# Side-chain replacements in an antibody Fv against a Shewanella DUF4144 protein

The target is a DUF4144 domain-containing protein from Shewanella.

Target sequence: MDNVHWPAIVQLHLHDELIYINTPQAWQDFLITDAIHLVTEDLLIDSSGQSYSFCQQANQHSLTPSGKLTVSQFIPVVQQFAQLQGHCCSSKLMFTSFEQGFAIIDQLD

Starting Fv, with heavy (HC) and light (LC) chains each numbered sequentially: VH: EVQLQQSGPELVKPGASVKISCKASGYDFFADEINWVKQSHGKSLEWIGDIDLVFDSISYNQKFKARATLTVDKSSSTAYMELRSLTSEDSAVYYCVKWHFKRRRAKLTDVWGTGTTVTVSS VL: DIVMTQSPASLAVSLGQRATISCRASKSLLEDGKNYLHWYQQKPGQPPKLLIYLASNLKSGVPVRFSGSGSGTDFTLNIHPVEEEDVATYYCQHQYENSVTFGSGTKLEIK

Predicted complex (target, then binder):
């Protein structure tokens, strides 16, 4: 269950938001301050390309593996991150690995 | 730990060119932005320009645009700044600098290179 | 082009007293609710070291005796109490998009 490869990105389906979580500590801080509105349609995408959905039971959020992205599927996510952050030229962002994609996210965040 | 190691001191004649290297260690040099700064003998600092690897763009301070060239060799994680047509006014310490502004947290981090002293003498 | 004016150019302060350094910009540095003004310390033979970012935020590991204030065009760095290790030159710096400008510096000495 705690096999998430950090950094990761949270994709908020209902709000069209992407949130960068760079460390396990940042994830814990996010759960305390921002996680009250997480729903089952929201995803966490880790740095290996593994996606997770959220399951809230009692007082705890748990992560359930929900699929694995290809790099080609991850490229639009990174482009959307850049666009939502107000960066121009987001459609030009290209890369060939999840490591590169997360390096771009880290630089632009 | 991210570090920026610069090339050693340069002694050059007026009219010559110098090319300073800045080697990054501790990460892959894929998504980065490297700035260059000049400091004349403990005086104020002047920005020369930056090269942005995320968007493949280069920006120059107008003062240096005609004489400076910024390049990168990604395979060696090394940035370069070339300054041409040197005069005694170019004698200075030159730094490469990585500035990283975290927009969501409103936080600035910086990594400075070791500095390269250039002395222009006739 | 933004012109940054620091004053004084040099300052001699007794140990334990307050040092006050001013930085004035030719244009407002406030963008989207943030003042894009930073303070650096530089000791001889070393690169500059970031002290304060966005006018008033203390960088991690910097002693709390350093503080920054101001908004728009007028900014202040305060050092209280001044210690021997604070002998250095201090620079304000503006950085926004593709524009980077440094102040002329203030040299702090101990009386």
């Amino acid at each position: 269950m705690d096999n998430v490869h950090w950094p990761a990105i949270v994709q908020l389906h209902l709000h069209d938001e992407l949130i960068y979580i760079n460390t396990p500590q940042a994830w814990q801080d996010f759960l305390i301050t921002d996680a009250i509105h997480l729903v089952t349609e929201d995803l966490l995408i880790d740095s290996s390309g593994q996606s997770y959905s959220f399951c809230q039971q009692a007082n705890q959020h748990s992560l359930t593996p929900s699929g694995k992205l290809t790099v080609s599927q991850f490229i639009p996510v990174v482009q959307q991150f850049a666009q939502l952050q107000g960066h121009c030229c987001s459609s030009k962002l290209m890369f060939t690995s999840f490591e590169q994609g997360f390096a771009i996210i880290d630089q632009l965040d | 730990e991210v570090q920026l190691q610069q090339s050693g001191p340069e002694l050059v004649k007026p009219g010559a060119s110098v090319k300073i290297s800045c080697k990054a260690s501790g990460y892959d040099f894929f998504a980065d932005e490297i700035n260059w700064v000049k400091q004349s003998h403990g005086k104020s600092l002047e920005w020369i320009g930056d090269i942005d690897l995320v968007f493949d763009s280069i920006s120059y301070n107008q003062k240096f645009k005609a004489r400076a060239t910024l390049t990168v060799d990604k395979s060696s994680s090394t940035a370069y700044m070339e300054l041409r047509s040197l005069t005694s006014e170019d004698s200075a310490v030159y730094y490469c600098v990585k500035w990283h502004f975290k927009r969501r947290r409103a936080k600035l981090t910086d990594v400075w290179g070791t500095g390269t002293t250039v002395t222009v003498s006739s | 082009d933004i012109v940054m004016t620091q004053s004084p150019a040099s300052l001699a302060v007794s140990l334990g007293q307050r040092a006050t350094i001013s930085c004035r910009a030719s244009k407002s540095l406030l963008e989207d609710g943030k003042n894009y003004l930073h303070w650096y310390q530089q000791k001889p033979g070393q690169p500059p070291k970031l002290l304060i970012y966005l006018a008033s935020n203390l960088k991690s590991g910097v002693p709390v005796r350093f503080s920054g204030s101001g908004s728009g065009t007028d900014f202040t760095l305060n050092i209280h109490p001044v210690e021997e290790e604070d002998v250095a030159t201090y620079y304000c710096q503006h950085q926004y998009e593709n524009s980077v400008t440094f102040g002329s510096g203030t040299k702090l000495e101990i009386k």

All structures, and the effect of every replacement, are computed predictions rather than measurements.

## 1. HC E33G and W99F

The first candidate combines HC E33G in CDR-H1 with HC W99F in CDR-H3 and scores far below the starting design, which remains the template. HC E33 only grazes target Q107 and HC W99 has no consistent partner, yet the altered Fv cannot be placed reliably. Direct contacts do not explain this; either residue may support the binding loops.

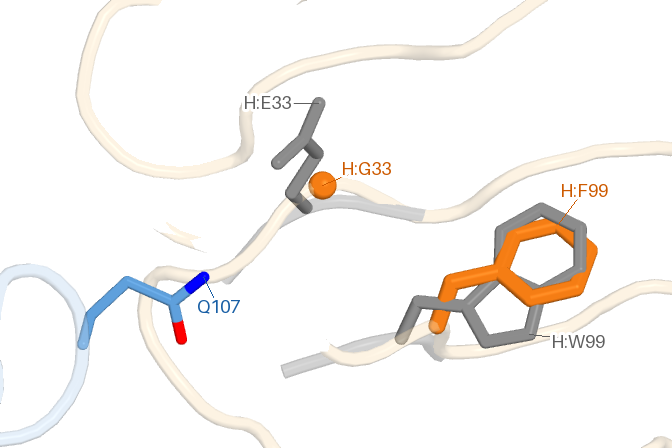
HC E33G and W99F overlaid on the template's pose near target Q107, with old side chains gray, new ones orange and target residues blue. These views use one predicted model apiece and draw its polar contacts as dashes; the text follows the consensus of the predictions, so the two can differ.

## 2. HC D32L and W99F

With HC D32L and W99F, predicted binding is much weaker. HC D32 in CDR-H1 makes only marginal contact with target Q107, so the loss of a well-defined complex has no obvious source. HC W99F could account for both results so far, but it is never tested alone.

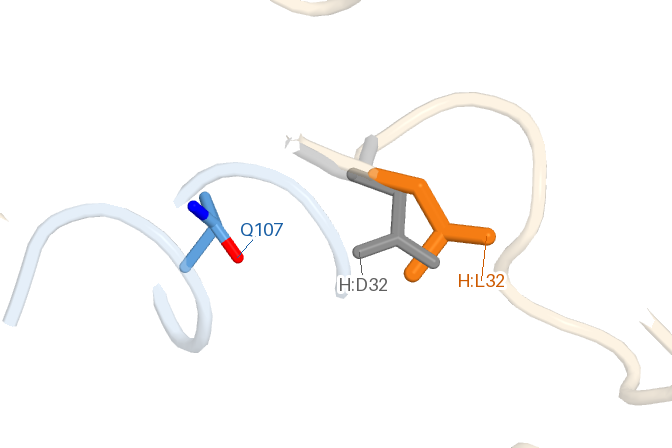
HC D32L beside target Q107.

## 3. HC H100P

HC H100P, in CDR-H3, comes out far behind in the prediction. The histidine lies against target D106 and Q107 and hydrogen-bonds to their backbone. Proline cannot donate such bonds and restricts the loop's conformation, either of which may explain why no convincing binding mode remains.

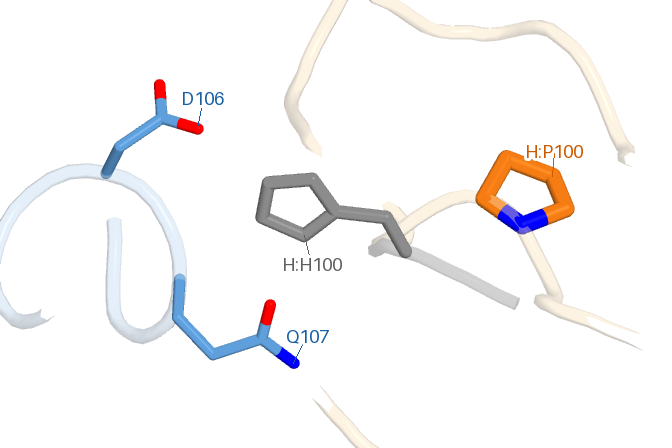
HC H100P superimposed on the template's pose, with target D106 and Q107.

## 4. HC F30L and A31I

Pairing HC F30L with A31I greatly weakens predicted binding. In the template, HC F30 rests against target F95, Q100 and I104, while HC A31 meets target A103 and I104. The candidate's placement is uncertain. Leucine removes a flat aromatic surface, and isoleucine may crowd the target helix.

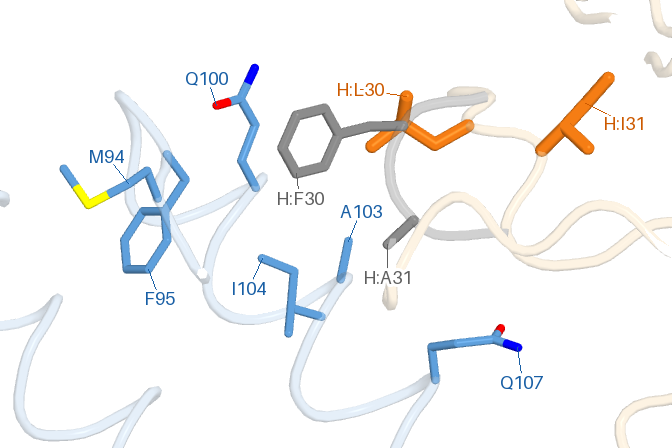
HC F30L and A31I on the template's pose, with target F95, Q100, A103 and I104.

## 5. HC A31V, D32L and H100I

The candidate carrying HC A31V, D32L and H100I scores far below the template. Valine adds bulk where alanine fits against target A103 and I104, leucine removes a charge near target Q107, and isoleucine cannot reproduce the histidine's hydrogen bonds. No reliable complex emerges, and the three effects cannot be separated.

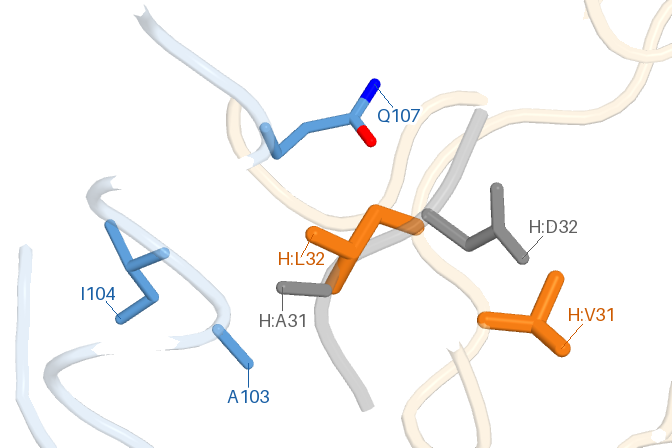
HC A31V and D32L on the template's pose, near target A103, I104 and Q107.

## 6. HC D28L, R103K and R104N

Predicted binding is stronger with HC D28L, R103K and R104N, and this candidate becomes the template. HC D28 places a negative charge near target E99, whereas leucine settles against target E99 and Q100. Exchanging repulsion for surface contact is a plausible source of the gain, although it is not isolated.

In CDR-H3, HC R103's hydrogen bonds to the backbone of target Q85 and D109 disappear, as do HC R104's glancing contacts. Neither new residue engages the target consistently. HC K102 gives up its salt bridge with target D106 and bonds to the backbone of target D109. HC K107 takes over that bridge, while HC H100 loses its hold on target D106.

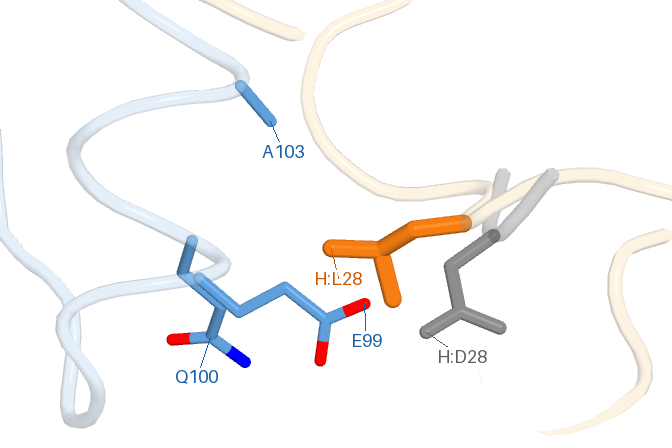
HC D28L with target E99, Q100 and A103.

## 7. HC K102H

HC K102H comes out ahead in the prediction and is carried forward. The lysine contacts target L108 and D109 and bonds to their backbone, while histidine merely brushes D109. However, HC H100 regains target D106, and HC K103 forms a main-chain hydrogen bond with target D109. The benefit may lie in a better-seated loop, despite the loss of the HC K107 salt bridge.

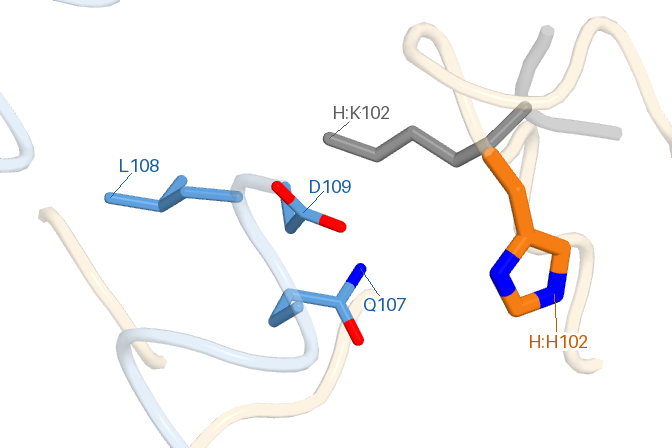
HC K102H with target Q107, L108 and D109.

## 8. HC H100S and F101L

Together, HC H100S and F101L score above the template, and both are retained. Serine hydrogen-bonds to target Q107 in place of histidine's broader contact with target D106 and Q107. Leucine gives up the phenylalanine's faint contact with target D109.

HC H102 now bonds to the backbone of target D106, and HC N104 pairs its main chain with that of target D109. A small polar residue at HC 100 may let its neighbors approach, though HC F101L could also contribute.

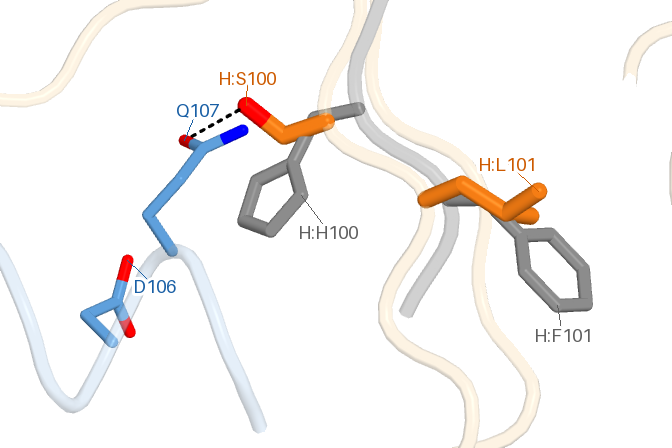
HC H100S and F101L with target D106 and Q107.

## 9. HC F55S, K103P and N104D

Introducing HC F55S, K103P and N104D leaves predicted binding far weaker. Serine cannot fill the space that HC F55, in CDR-H2, occupies against target H87, C89, L93 and L108. Proline may disturb the backbone pairing with target D109, and aspartate brings a like charge toward that residue. Any of these could underlie the poorly defined complex.

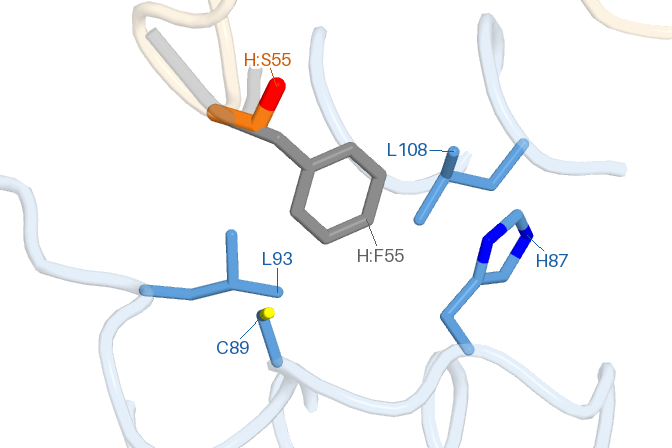
HC F55S on the template's pose, among target H87, C89, L93 and L108.

## 10. HC L28I and A31D

HC L28I with A31D falls far behind in the prediction. The Fv no longer adopts a dependable orientation. Isoleucine keeps a nonpolar side chain at the position facing target E99 and Q100. Aspartate is the likelier cause, since it would press a charge against nonpolar target A103 and I104, but neither replacement is tested separately.

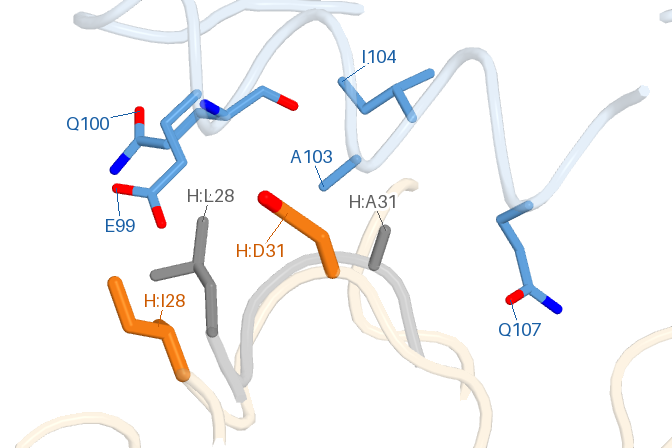
HC L28I and A31D on the template's pose, along target E99, Q100, A103 and I104.

## 11. HC N104R and R105Y

A candidate with HC N104R and R105Y scores far below the template. HC N104 hydrogen-bonds to target Q85 and D109, while HC R105 leans on target Y20 and forms salt bridges with target D106 and D109. Tyrosine lacks the charge for those bridges, and arginine has a different reach from asparagine. The resulting complex is too uncertain to assign new contacts.

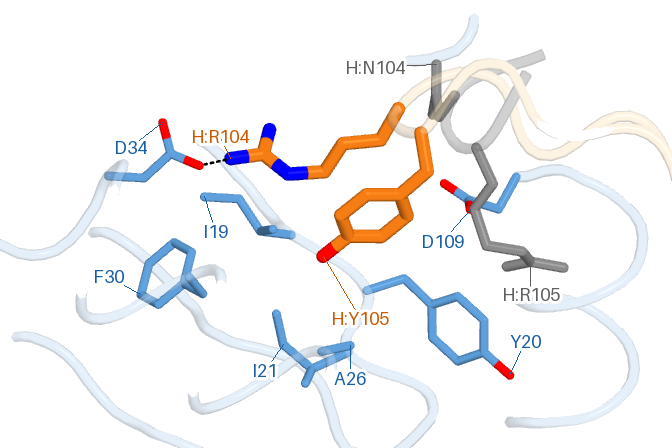
HC N104R and R105Y with target residues including I19, Y20 and D109.

## 12. HC F30V, S100R and R105V

Predicted binding is much weaker for HC F30V, S100R and R105V. These remove the ring beside target F95 and I104, put a long side chain where serine meets target Q107, and eliminate the charge paired with target D106 and D109. Each may contribute to the absence of a credible binding mode.

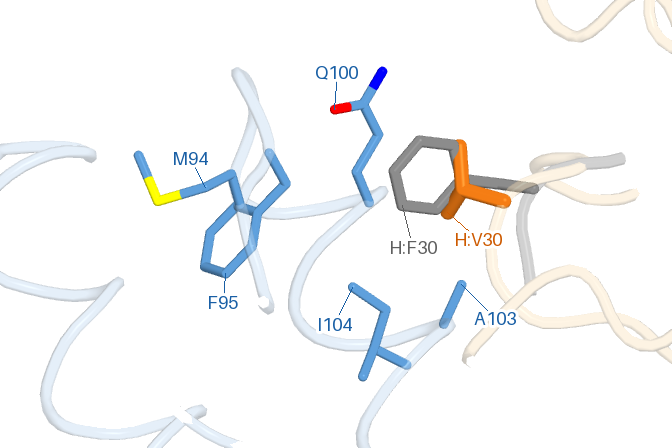
HC F30V with target M94, F95, Q100, A103 and I104.

## 13. HC N104R

On its own, HC N104R comes out far behind in the prediction. Arginine still touches target D109 and gains a salt bridge with it, but the asparagine's hydrogen bonds to target Q85 and D109 are lost, including the main-chain pairing. Arginine is the starting residue here, so the preference may depend on the remodelled loop, where hydrogen-bond geometry appears to outweigh an added charge pair.

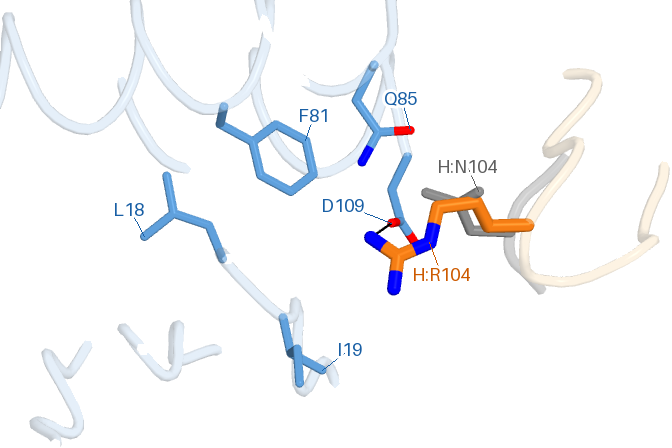
HC N104R with target L18, I19, F81, Q85 and D109.

## 14. HC S100Y

The replacement HC S100Y scores far below the template. Tyrosine lies against target Q107 without the serine's hydrogen bond, and HC R105 loses contact with target Y20. Both histidine and serine form hydrogen bonds from this position, which suggests that the larger ring cannot supply suitable geometry and shifts the loop.

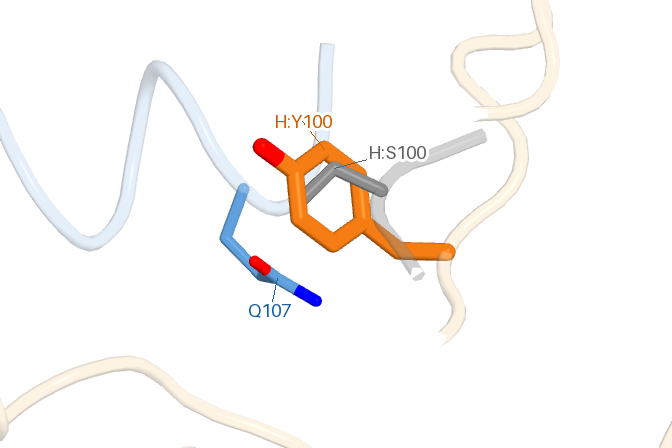
HC S100Y beside target Q107.

## 15. HC L28F and F30Y

With HC L28F and F30Y, predicted binding is weaker. HC F28 keeps the contacts with target E99 and Q100 and adds A103. HC Y30 also reaches target A103 and retains Q100 and I104, but loses F95. The added contacts may not compensate for that aromatic partner, although either replacement could be responsible.

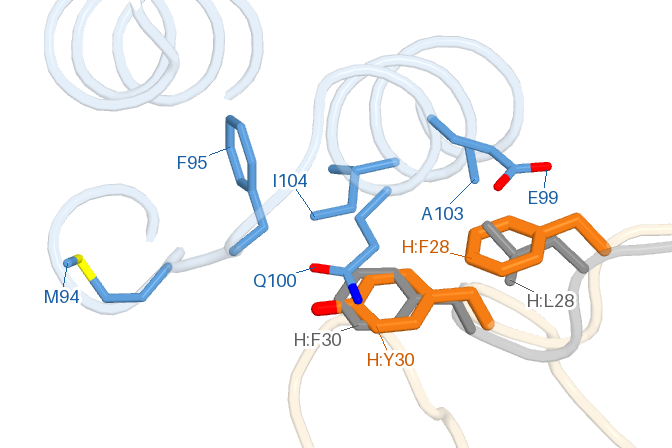
HC L28F and F30Y with target F95, E99, Q100, A103 and I104.

## 16. HC F30L

HC F30L alone lands far behind in the prediction. Without the ring that meets target F95, Q100 and I104, the Fv has no trustworthy placement. Hydrophobicity alone therefore seems insufficient here, and this replacement could by itself account for the result of candidate 4.

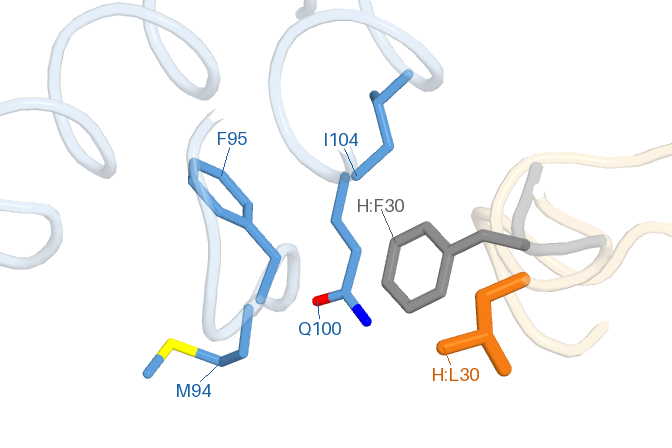
HC F30L with target M94, F95, Q100 and I104.

## The final design and what the predictions favor

Candidate 8 is the best design, with predicted binding far stronger than at the start and a confidently modelled interface. It carries HC D28L, H100S, F101L, K102H, R103K and R104N, with the LC unchanged.

Final sequence: VH: EVQLQQSGPELVKPGASVKISCKASGYLFFADEINWVKQSHGKSLEWIGDIDLVFDSISYNQKFKARATLTVDKSSSTAYMELRSLTSEDSAVYYCVKWSLHKNRAKLTDVWGTGTTVTVSS VL: DIVMTQSPASLAVSLGQRATISCRASKSLLEDGKNYLHWYQQKPGQPPKLLIYLASNLKSGVPVRFSGSGSGTDFTLNIHPVEEEDVATYYCQHQYENSVTFGSGTKLEIK

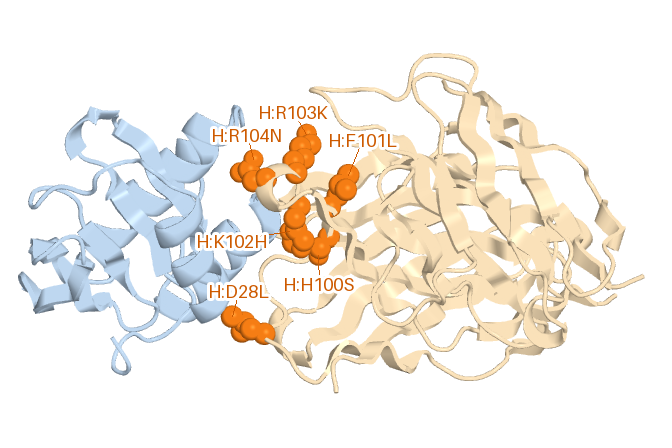
The final complex, with the target pale blue, the binder pale orange and side chains that differ from the start as orange spheres.

The predictions favor a binder that combines nonpolar contacts from CDR-H1 and CDR-H2 with a polar CDR-H3. HC 30 calls for phenylalanine against target F95 and I104. Combined replacements suggest uncharged leucine at HC 28 beside target E99, small alanine at HC 31 against the helix, and phenylalanine at HC 55 against target H87, C89, L93 and L108. HC V54, never varied, adds contact with target Q107 and L108.

Around the target's acidic C-terminus, the favored loop has serine at HC 100 bonding to target Q107 and asparagine at HC 104 bonding to target Q85 and D109. HC H102 and the main chain of HC K103 engage the target backbone, while HC R105 supplies positive charge to target D106 and D109.

In this setting, the clearest choices to avoid are leucine at HC 30, tyrosine at HC 100 and arginine at HC 104; proline at HC 100 is also strongly disfavored in the starting design. Less directly, the predictions argue against bulk or charge at HC 31, acidic residues beside the target's carboxylates, and changes to HC D32, E33 or W99, even though these make little or no contact.